# Design review of an antibody Fv against CyaY

The target was the iron-sulfur cluster assembly protein CyaY from Pseudoalteromonas atlantica.

Target sequence: MNDSQYHQLIDDLLINLEEMLDDVEADIDYESASSILTLIFVNGSKIIINKQPPLHQLWVATKFNGHHFNYQDGLWIDERTGVEFWQFMNDAASKQAEVPVSFPRPTE

Starting Fv, numbered sequentially along each chain: VH: QVQLQESGPGLVKPSQTLSLTCSFSGFDVSNIFLIIGWIRQPSGKGLEWLAHIFILFDEYYNPSLKSRLTISKDTSKNQVSLKITSVTAADTAVYFCARFDFKYDNIDSWGQGTLVTVSS VL: DIQMTQSTSSLSASVGDRVTITCRASQSIINILNWYQQKPGKAVKLLIYWASSLQSGVPSRFSGSGSGTDYTLTISSLQQEDFATYFCQQGVEWPTTFGQGTKLEIK

The two are predicted to dock like this:
């Protein structure tokens, strides 16, 4: 994966997440600036999502810890746990929203 | 060269506010994952994480102490400060400033520590 | 919160000895376990991160192992400068937590 492909994959993922955030029933605000996407939950907690271009990774900081995703076979996979990004986000956002949150995986 | 140095009052009276300052250098302050924070150690006891702050973003607190803690930054001076309100003898400890490494989930640079004693 | 336990608070050893220090987590920490050395009057020093990775500048006589909830720090041949207190720490979630420490004393 070259740098241009990496940036396109992340930009598309972030656009899709923003569109899904507009549609979820849970009250989740978000801010986007300088390639940082911040989710803001009613309880005041946040999730921070950003590029890590030197490693071709996607980095996520939640209320509970940091996570590092690698692109593998069309999926973003947490390098420590093996959990796929959208499944991870369903779980993390549900915990911080304190209600069930489901992000449908984007269509190809 | 990486450096972290704590500055504190040494002695604080009960019910007052404890204020600490960390001066740091040798870190890339444009790094959005640069994290500076505070850890304390009461005499003869273990280490306790208090708070940390992303220099270019937000702060996080130990939930057990959150109501008494305020961490703040002054990026123009490369300083991070910690305030602890309503101190008691239980707040007597050595206070460490440290850099938290987001990539490797560790605390890879520590200051020498500064002793703060809460006594009347 | 994840509780970290170092069951041995103090350990006596001689120069040249092989020393092991143990640490247990209250739940799996998936190898996100770090080891630190603390000496009086000096900055705390990171030794091992991710259970077994040696920090730059740390002598190779230090090593780490373990998985799940059980981890060890090993010093293969103890040197005079290794008498210190050693802490484990989990980095898998916030609040980050530490073991109580194991003080290594000269016999």
């Amino acid at each position: 994966m070259n740098d241009s492909q990496y940036h396109q994959l992340i930009d598309d993922l972030l656009i899709n997440l923003e569109e899904m955030l507009d549609d979820v029933e849970a009250d989740i605000d978000y801010e986007s600036a300088s390639s940082i996407l911040t989710l803001i939950f009613v309880n005041g907690s946040k999730i921070i999502i950003n590029k890590q271009p030197p490693l071709h990774q996607l980095w996520v900081a939640t209320k509970f810890n940091g996570h590092h995703f690698n692109y593998q076979d069309g999926l973003w996979i947490d390098e420590r746990t093996g959990v796929e990004f959208w499944q991870f986000m369903n779980d993390a956002a549900s915990k911080q929203a304190e209600v069930p949150v489901s992000f449908p995986r984007p269509t190809e | 060269q990486v450096q972290l140095q704590e500055s504190g009052p040494g002695l604080v009276k009960p019910s007052q506010t404890l204020s600490l300052t960390c001066s740091f250098s040798g870190f890339d302050v444009s790094n959005i994952f640069l994290i500076i924070g505070w850890i304390r150690q009461p005499s003869g006891k273990g280490l306790e994480w208090l708070a940390h702050i992303f220099i270019l973003f937000d702060e996080y607190y130990n939930p057990s102490l959150k109501s008494r803690l305020t961490i703040s930054k002054d990026t123009s001076k490369n300083q991070v400060s910690l305030k602890i309100t309503s101190v008691t003898a239980a707040d007597t400890a050595v206070y460490f400033c440290a850099r938290f490494d987001f990539k490797y989930d560790n605390i890879d640079s520590w200051g020498q520590g500064t002793l703060v004693t809460v006594s009347s | 919160d994840i509780q970290m336990t170092q069951s041995t608070s103090s350990l006596s050893a001689s120069v040249g000895d092989r020393v092991t220090i143990t640490c247990r987590a209250s739940q799996s920490i998936i190898n996100i376990l770090n080891w630190y050395q603390q000496k009086p009057g000096k900055a705390v020093k990171l030794l091992i991160y991710w259970a077994s990775s040696l920090q730059s500048g740390v002598p190779s006589r230090f090593s780490g192992s373990g998985s799940g909830t059980d981890y060890t720090l090993t010093i293969s041949s103890l040197q005079q400068e290794d008498f210190a207190t050693y802490f484990c720490q989990q980095g898998v979630e916030w609040p980050t937590t530490f073991g109580q420490g194991t003080k290594l004393e000269i016999k």

Every structure and binding outcome here was predicted from a modeled interface, and none was measured.

## Step 1: VH K103L + VL E93L

VH K103 lay against target L55 and W59, while VL E93 only grazed target F64 and N65. With both leucines introduced, the predicted affinity fell. The variant could not be placed reliably on the target, so there were no contacts to explain the loss. The starting design remained the baseline.

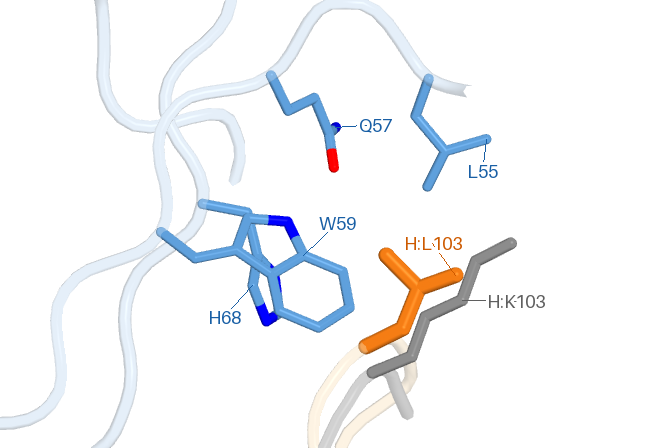
VH K103L near target L55, Q57, W59 and H68, with the old side chain gray, the new one orange and target residues blue. The close-ups each come from a single predicted structure, whose polar contacts are dashed; some don't hold up in repeat predictions, and the text doesn't count them.

## Step 2: VH I32V + VL E93N

VH I32 rested on target I36 and N50, and VL E93 sat at the fringe of target F64 and N65. The variant was expected to bind about as tightly as the baseline and was not kept. The valine preserved both contacts, suggesting that the extra methyl group was dispensable. VL N93 formed a hydrogen bond to target N65, and some packing appeared elsewhere, without a net benefit.

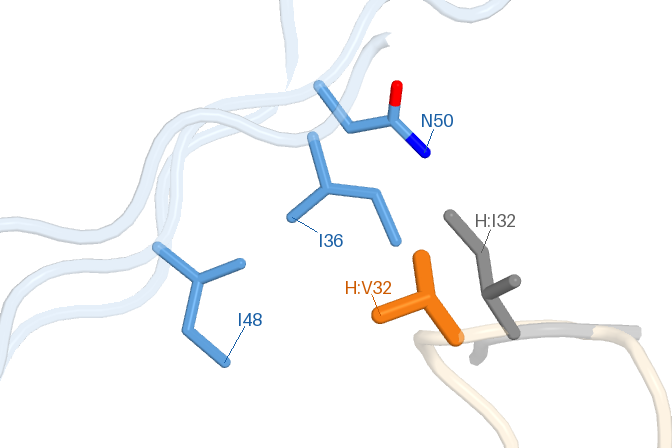
VH I32V beside target I36, I48 and N50.

## Step 3: VL V92L + VL P95W

VL V92 made a backbone hydrogen bond to target N65, whereas VL P95 had no lasting contact. The computed verdict was strongly beneficial, and the pair entered the baseline.

VL W95 packed against target F64, while VL L92 lost the hydrogen bond and only brushed target N65 and R80. VL W94 gained hydrogen bonds to the target backbone at T62 and K63, and VH Y60 met target K63. Covering F64 with a large aromatic ring plausibly seated this target loop better, although neither change was tested alone.

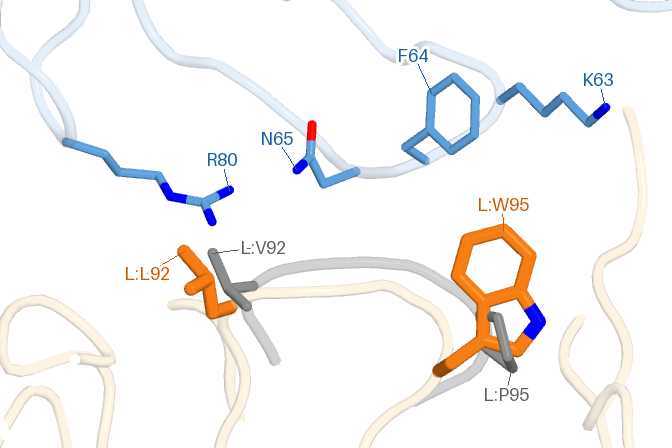
VL V92L + VL P95W with target K63, F64, N65 and R80.

## Step 4: VH F33I + VH D58Q

VH F33 covered target N50 and W59, and VH D58 formed a salt bridge with target K46. With these changes, the modeled affinity fell sharply, and the baseline stood. VH I33 retained only W59, and neutral VH Q58 scarcely reached K46. VH F57 also lost target K46, and VH Y60 lost target K63. Removing the ring, the charge or both could have been responsible.

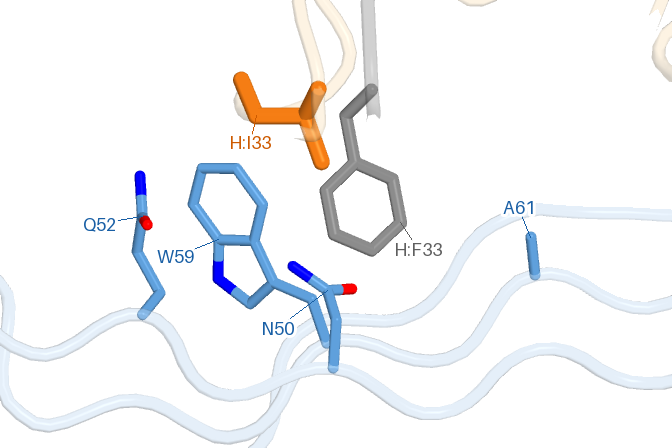
VH F33I among target N50, Q52, W59 and A61.

## Step 5: VH K103Y + VL W95V

VH K103 contacted target L55 and W59, and VL W95 covered target F64. The variant was expected to bind more weakly than the baseline and was dropped. VH Y103 packed against target W59 and H68 and hydrogen-bonded to E79. VL V95 made no stable contact, and VL W94 lost its bond to the target K63 backbone. Valine was probably too short to reach F64, though the tyrosine may have carried its own cost.

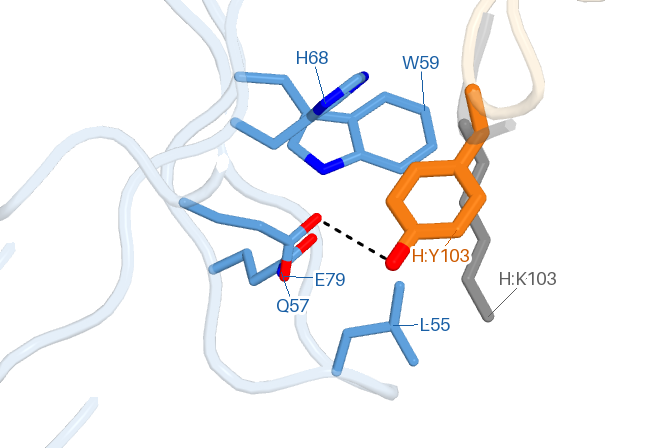
VH K103Y near target L55, W59, H68 and E79.

## Step 6: VH Y60H + VL I32A

VH Y60 hydrogen-bonded to the target T62 backbone and leaned on K63, while VL I32 touched target R80. The pair was predicted to be detrimental and was set aside. VH H60 lost the bond and barely reached K63. VL A32 still met R80, and new backbone bonds formed from VL I30 to target R80 and from VL G91 to target N65. The shorter reach of histidine therefore seemed the likelier cause.

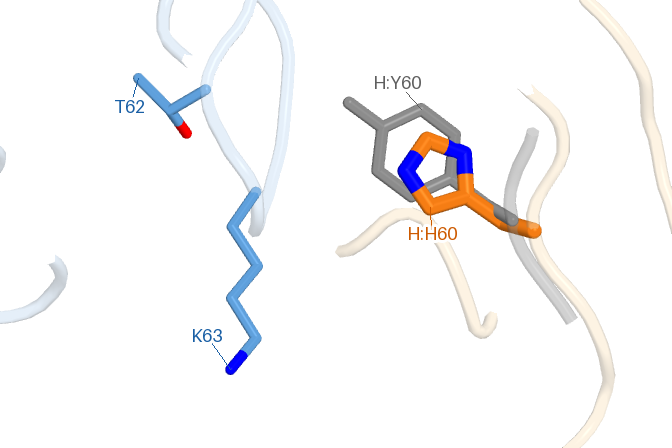
VH Y60H beside target T62 and K63.

## Step 7: VH Y60Q + VH F102T

VH Y60 engaged target T62 and K63. VH F102 lay across target W59, A61, G66 and H68, with a backbone hydrogen bond to H68. With both rings replaced, the predicted affinity fell, and the baseline was unchanged. VH T102 kept only the backbone bond, and VH Q60 hardly touched K63. Neighboring contacts shifted, but the smaller polar side chains apparently could not replace the aromatic packing.

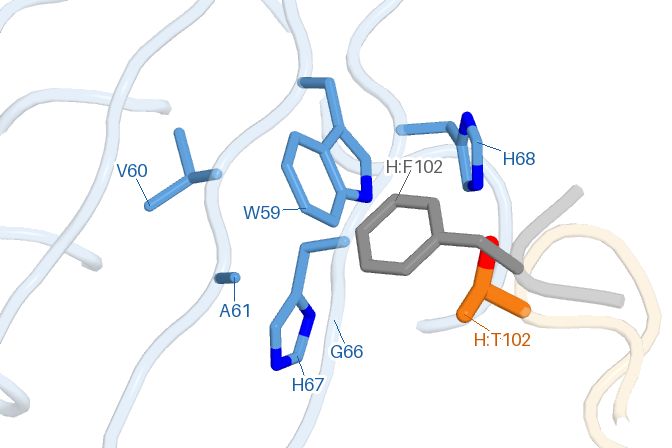
VH F102T against target W59, A61, G66 and H68.

## Step 8: VH K103L + VL W95S

VH K103 rested on target L55 and W59, and VL W95 on target F64. The variant was expected to bind far more weakly and was discarded. VH L103 packed against target W59 and H68 and made a backbone bond to H68, but VL S95 found no steady partner. As in step 5, uncovering F64 was a likely cost, again entangled with a change at VH 103.

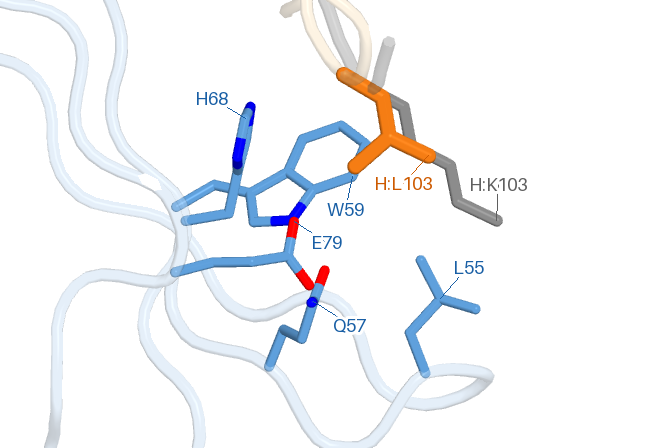
VH K103L with target L55, W59, H68 and E79.

## Step 9: VH D58N + VH D105Y

Both aspartates formed salt bridges, VH D58 with target K46 and VH D105 with target R80. The modeled verdict was detrimental, so both were retained. VH N58 only skimmed K46, and VH Y105 had no persistent contact. VH F102 also lost its hold on target H68, which VH K103 and VH Y104 now touched. The result suggested that at least one charge pair mattered, directly or by positioning the binder's loops.

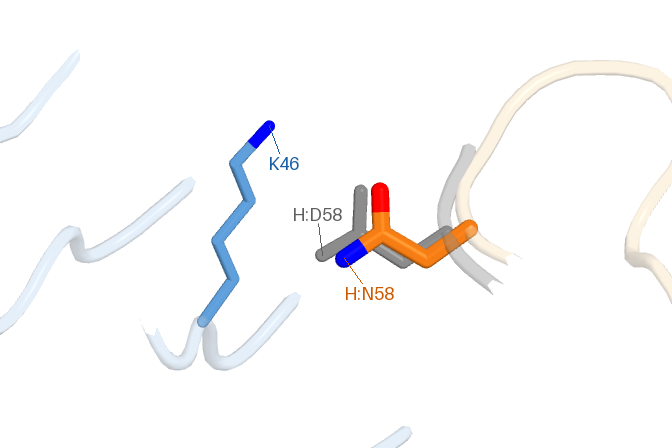
VH D58N beside target K46.

## Step 10: VH F57W + VH F102L

VH F57 sat on target K46 and I48, and VH F102 spanned target W59, A61, G66 and H68. With these changes introduced, the computed affinity dropped steeply, and neither was kept. No trustworthy bound structure emerged. Crowding by tryptophan and poorer coverage by leucine were both conceivable, but no contacts were available to support either.

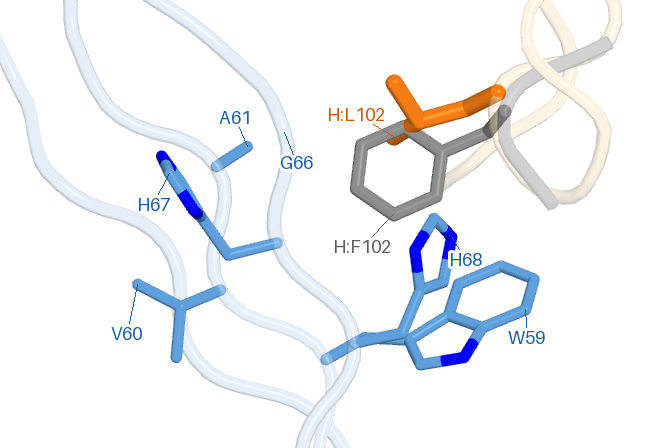
VH F102L with target W59, A61, G66 and H68.

## Step 11: VL I32D + VL E93N

VL I32 packed against target R80, and VL E93 lightly touched target F64 and N65. The variant was expected to bind slightly more tightly and became the baseline. VL D32 stayed against R80, and VL N93 remained peripheral. VH F57 gained target A61, and VH Y60 added a bond to the target K63 backbone. A carboxylate beside arginine offered a plausible explanation, especially as VL E93N had been part of a neutral pair in step 2, but the aspartate was not tested alone.

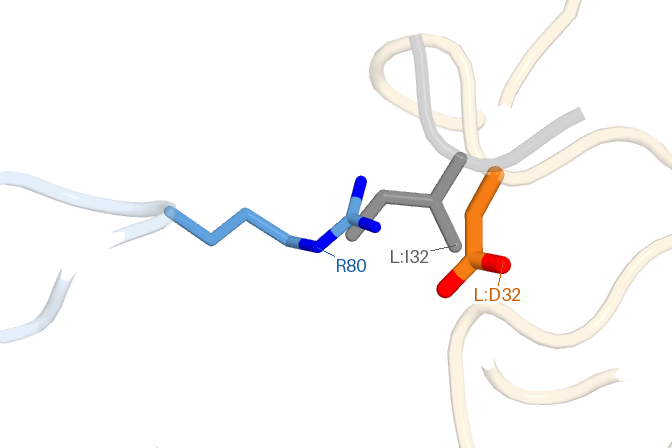
VL I32D beside target R80.

## Step 12: VH L56V + VH F57E

VH L56 grazed target I48, while VH F57 covered target K46, I48 and A61. The pair was predicted to be strongly detrimental and was rejected. VH E57 formed a salt bridge with K46 and still touched I48 but lost A61, and VH V56 had no stable contact. VH I32 lost target I48, and VH Y60 its bond to target K63. A new charge pair seemed a poor exchange for a ring on this largely nonpolar patch.

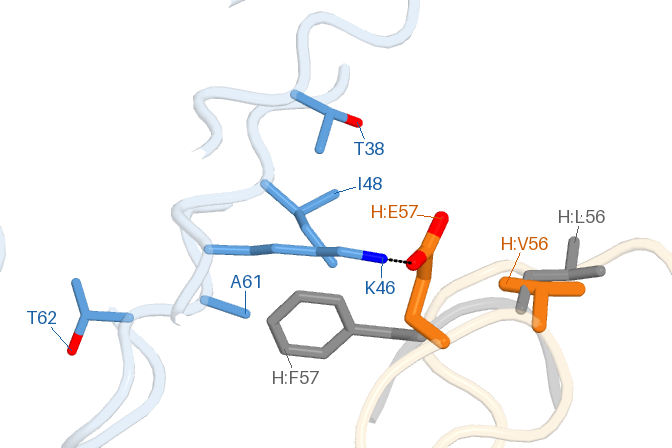
VH L56V + VH F57E near target T38, K46, I48 and A61.

## Step 13: VH K103R + VL I30S

In this baseline, VH K103 touched target L55, W59 and H68, hydrogen-bonded to Q57 and formed a salt bridge with E79. VL I30 just reached target R80. With both changes, the predicted affinity held steady, and the baseline stayed. VH R103 preserved the packing and salt bridge without the Q57 bond, while VL S30 fell out of contact. Arginine apparently stood in for lysine, and the lost contacts seemed minor.

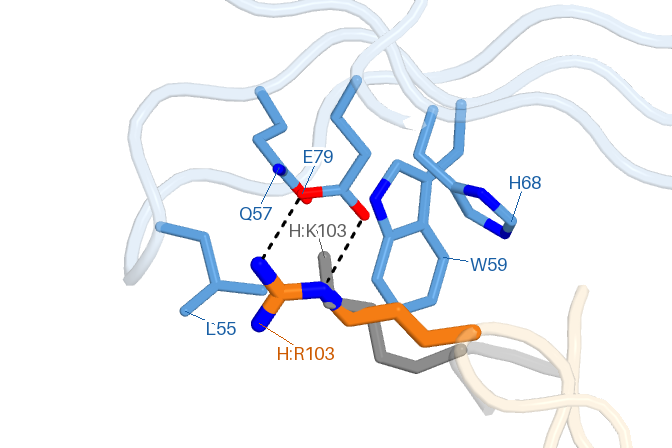
VH K103R among target L55, Q57, W59, H68 and E79.

## Step 14: VH K103Y + VL W95T

VH K103 engaged target L55, Q57, W59, H68 and E79, and VL W95 lay on target F64. The variant was expected to bind more weakly and was not adopted. In a shifted pose, VH Y103 met target H67, H68, D78 and R80, hydrogen-bonding to the last two. VL T95 left F64, VH D58 lost its salt bridge, and VH Y60 lost its bond to target T62. These losses probably outweighed the tyrosine's new contacts.

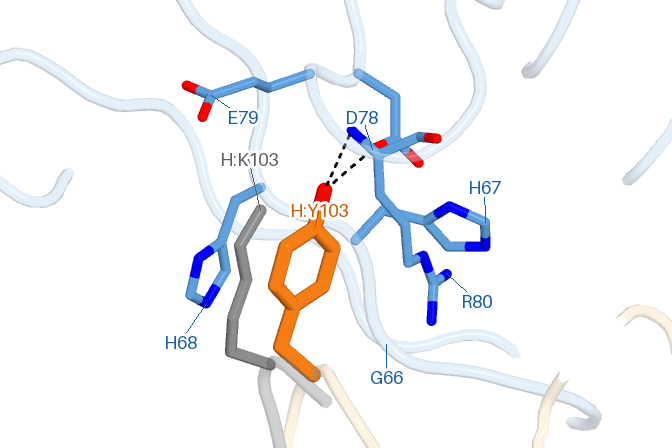
VH K103Y near target H67, H68, D78 and R80, with the old binder laid onto the new pose.

## Step 15: VH I32V + VH K103Q

VH I32 contacted target I36, I48 and N50, and VH K103 held its network around target W59, including Q57 and E79. The computed verdict was slightly beneficial, and both changes joined the baseline. VH V32 kept the same partners, whereas VH Q103 touched only W59. VH F33 gained target I48, and VL I30 settled against target R80. Better neighboring packing may have offset the lost polar bonds, but the contacts did not clearly explain the gain.

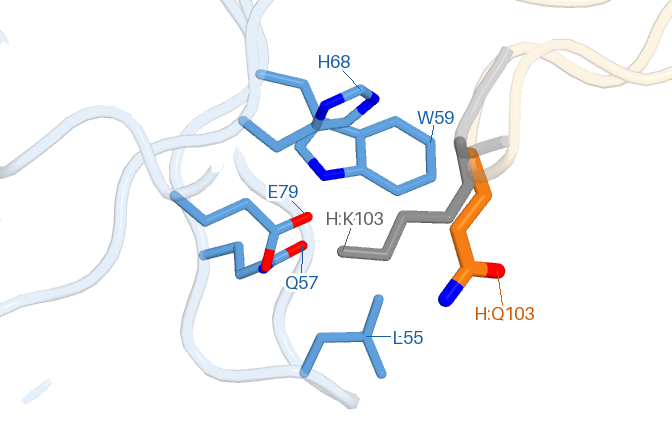
VH K103Q with target L55, Q57, W59, H68 and E79.

## Step 16: VH V32I + VH Q103Y

VH V32 lay on target I36, I48 and N50, and VH Q103 on target W59. With the larger residues introduced, the modeled affinity fell, and the baseline stood. VH Y103 reached target L55, W59, H68 and E79, with a hydrogen bond to E79. However, VH I32 lost target N50, VH F33 lost target I48, and VH F57 lost target A61. The added bulk may have eased VH away from the target strands.

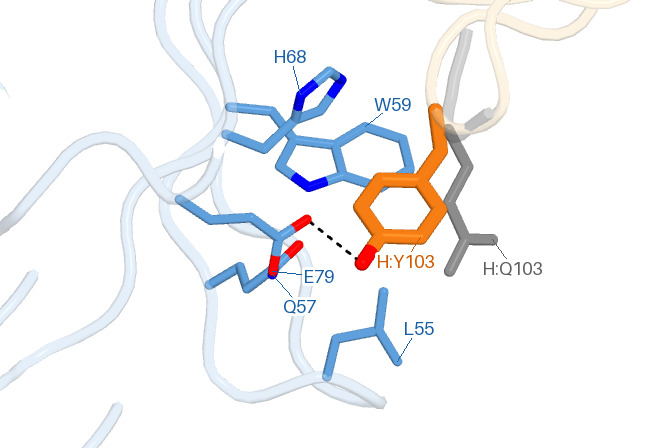
VH Q103Y near target L55, W59, H68 and E79.

## Step 17: VH Q103K + VL L92I

VH Q103 touched target W59, and VL L92 by now made a backbone bond to target N65. The variant was expected to bind about as tightly as the baseline and was not carried forward. VL I92 kept that bond, as suited a main-chain interaction. VH K103 recovered its earlier network, while VH F33 lost target I48 and VH F57 lost target A61. Gains and losses appeared to cancel.

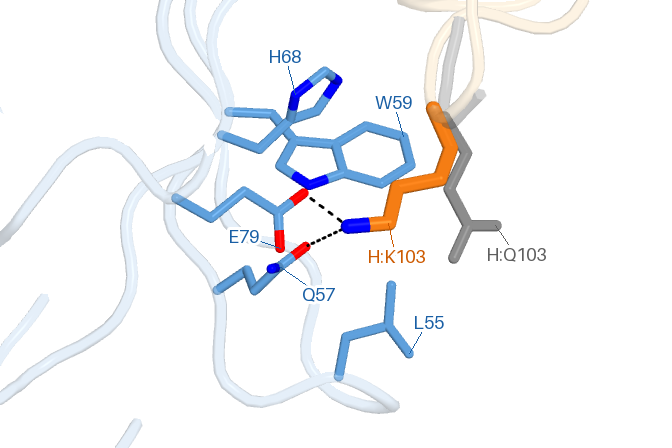
VH Q103K among target L55, Q57, W59, H68 and E79.

## Step 18: VH Y60F + VL W95P

VH Y60 bonded to the target backbone at T62 and K63 and leaned on K63, while VL W95 covered target F64. The predicted effect was strongly detrimental, and the pair was dropped. VH F60 kept the packing but, lacking a hydroxyl, lost the bonds. VL P95 made no steady contact, and VH packing on target I48 and A61 thinned. Both changes probably loosened the hold on the same target loop, in unknown proportions.

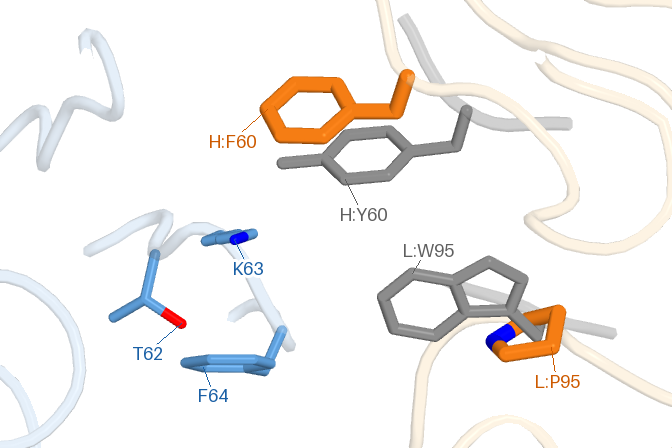
VH Y60F + VL W95P beside target T62, K63 and F64.

## The resulting design: VH I32V + VH K103Q + VL I32D + VL V92L + VL E93N + VL P95W

The best design was the baseline from step 15, which also carried the changes of steps 3 and 11. It was predicted to bind far better than the start, with a confidently modeled interface.

Final sequence: VH: QVQLQESGPGLVKPSQTLSLTCSFSGFDVSNVFLIIGWIRQPSGKGLEWLAHIFILFDEYYNPSLKSRLTISKDTSKNQVSLKITSVTAADTAVYFCARFDFQYDNIDSWGQGTLVTVSS VL: DIQMTQSTSSLSASVGDRVTITCRASQSIINDLNWYQQKPGKAVKLLIYWASSLQSGVPSRFSGSGSGTDYTLTISSLQQEDFATYFCQQGLNWWTTFGQGTKLEIK

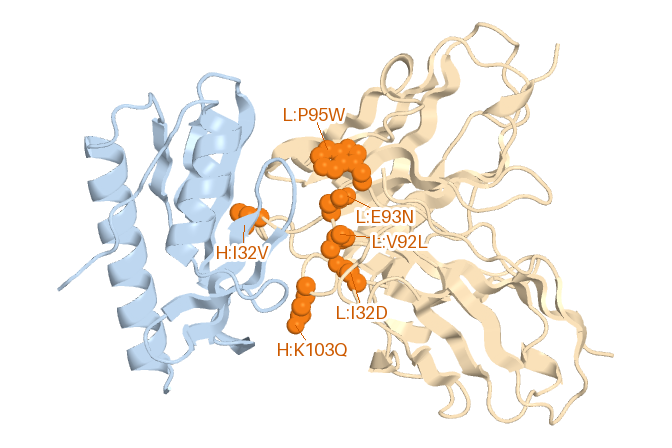
The whole final complex, with the target pale blue, the binder pale orange and side chains that differ from the start as orange spheres.

## What the predictions favored against CyaY

Because changes always came in pairs, preferences at single positions remained inferences. The predictions chiefly favored aromatic coverage of the target loop from T62 to N65, with VL W95 on F64 and both VL W94 and VH Y60 hydrogen-bonding to the loop's backbone. On the target strands, they favored phenylalanines at VH 33, 57 and 102, covering I48, W59, A61 and H68, with valine or isoleucine at VH 32.

Acidic residues suited the target's basic side chains. VH D105 and VL D32 both paired with target R80 in the final model. VH D58 met target K46 in earlier models and seemed worth keeping, although it was not among the final contacts. VH 103 accepted lysine, arginine or glutamine, and VL 92 accepted leucine or isoleucine.

Predicted binding fell in every variant that shrank VL W95, replaced VH Y60 or one of those phenylalanines, neutralized VH D58 or VH D105, or put leucine or tyrosine at VH 103. The predictions favored preserving the aromatic packing and backbone hydrogen bonds over trading them for new contacts elsewhere.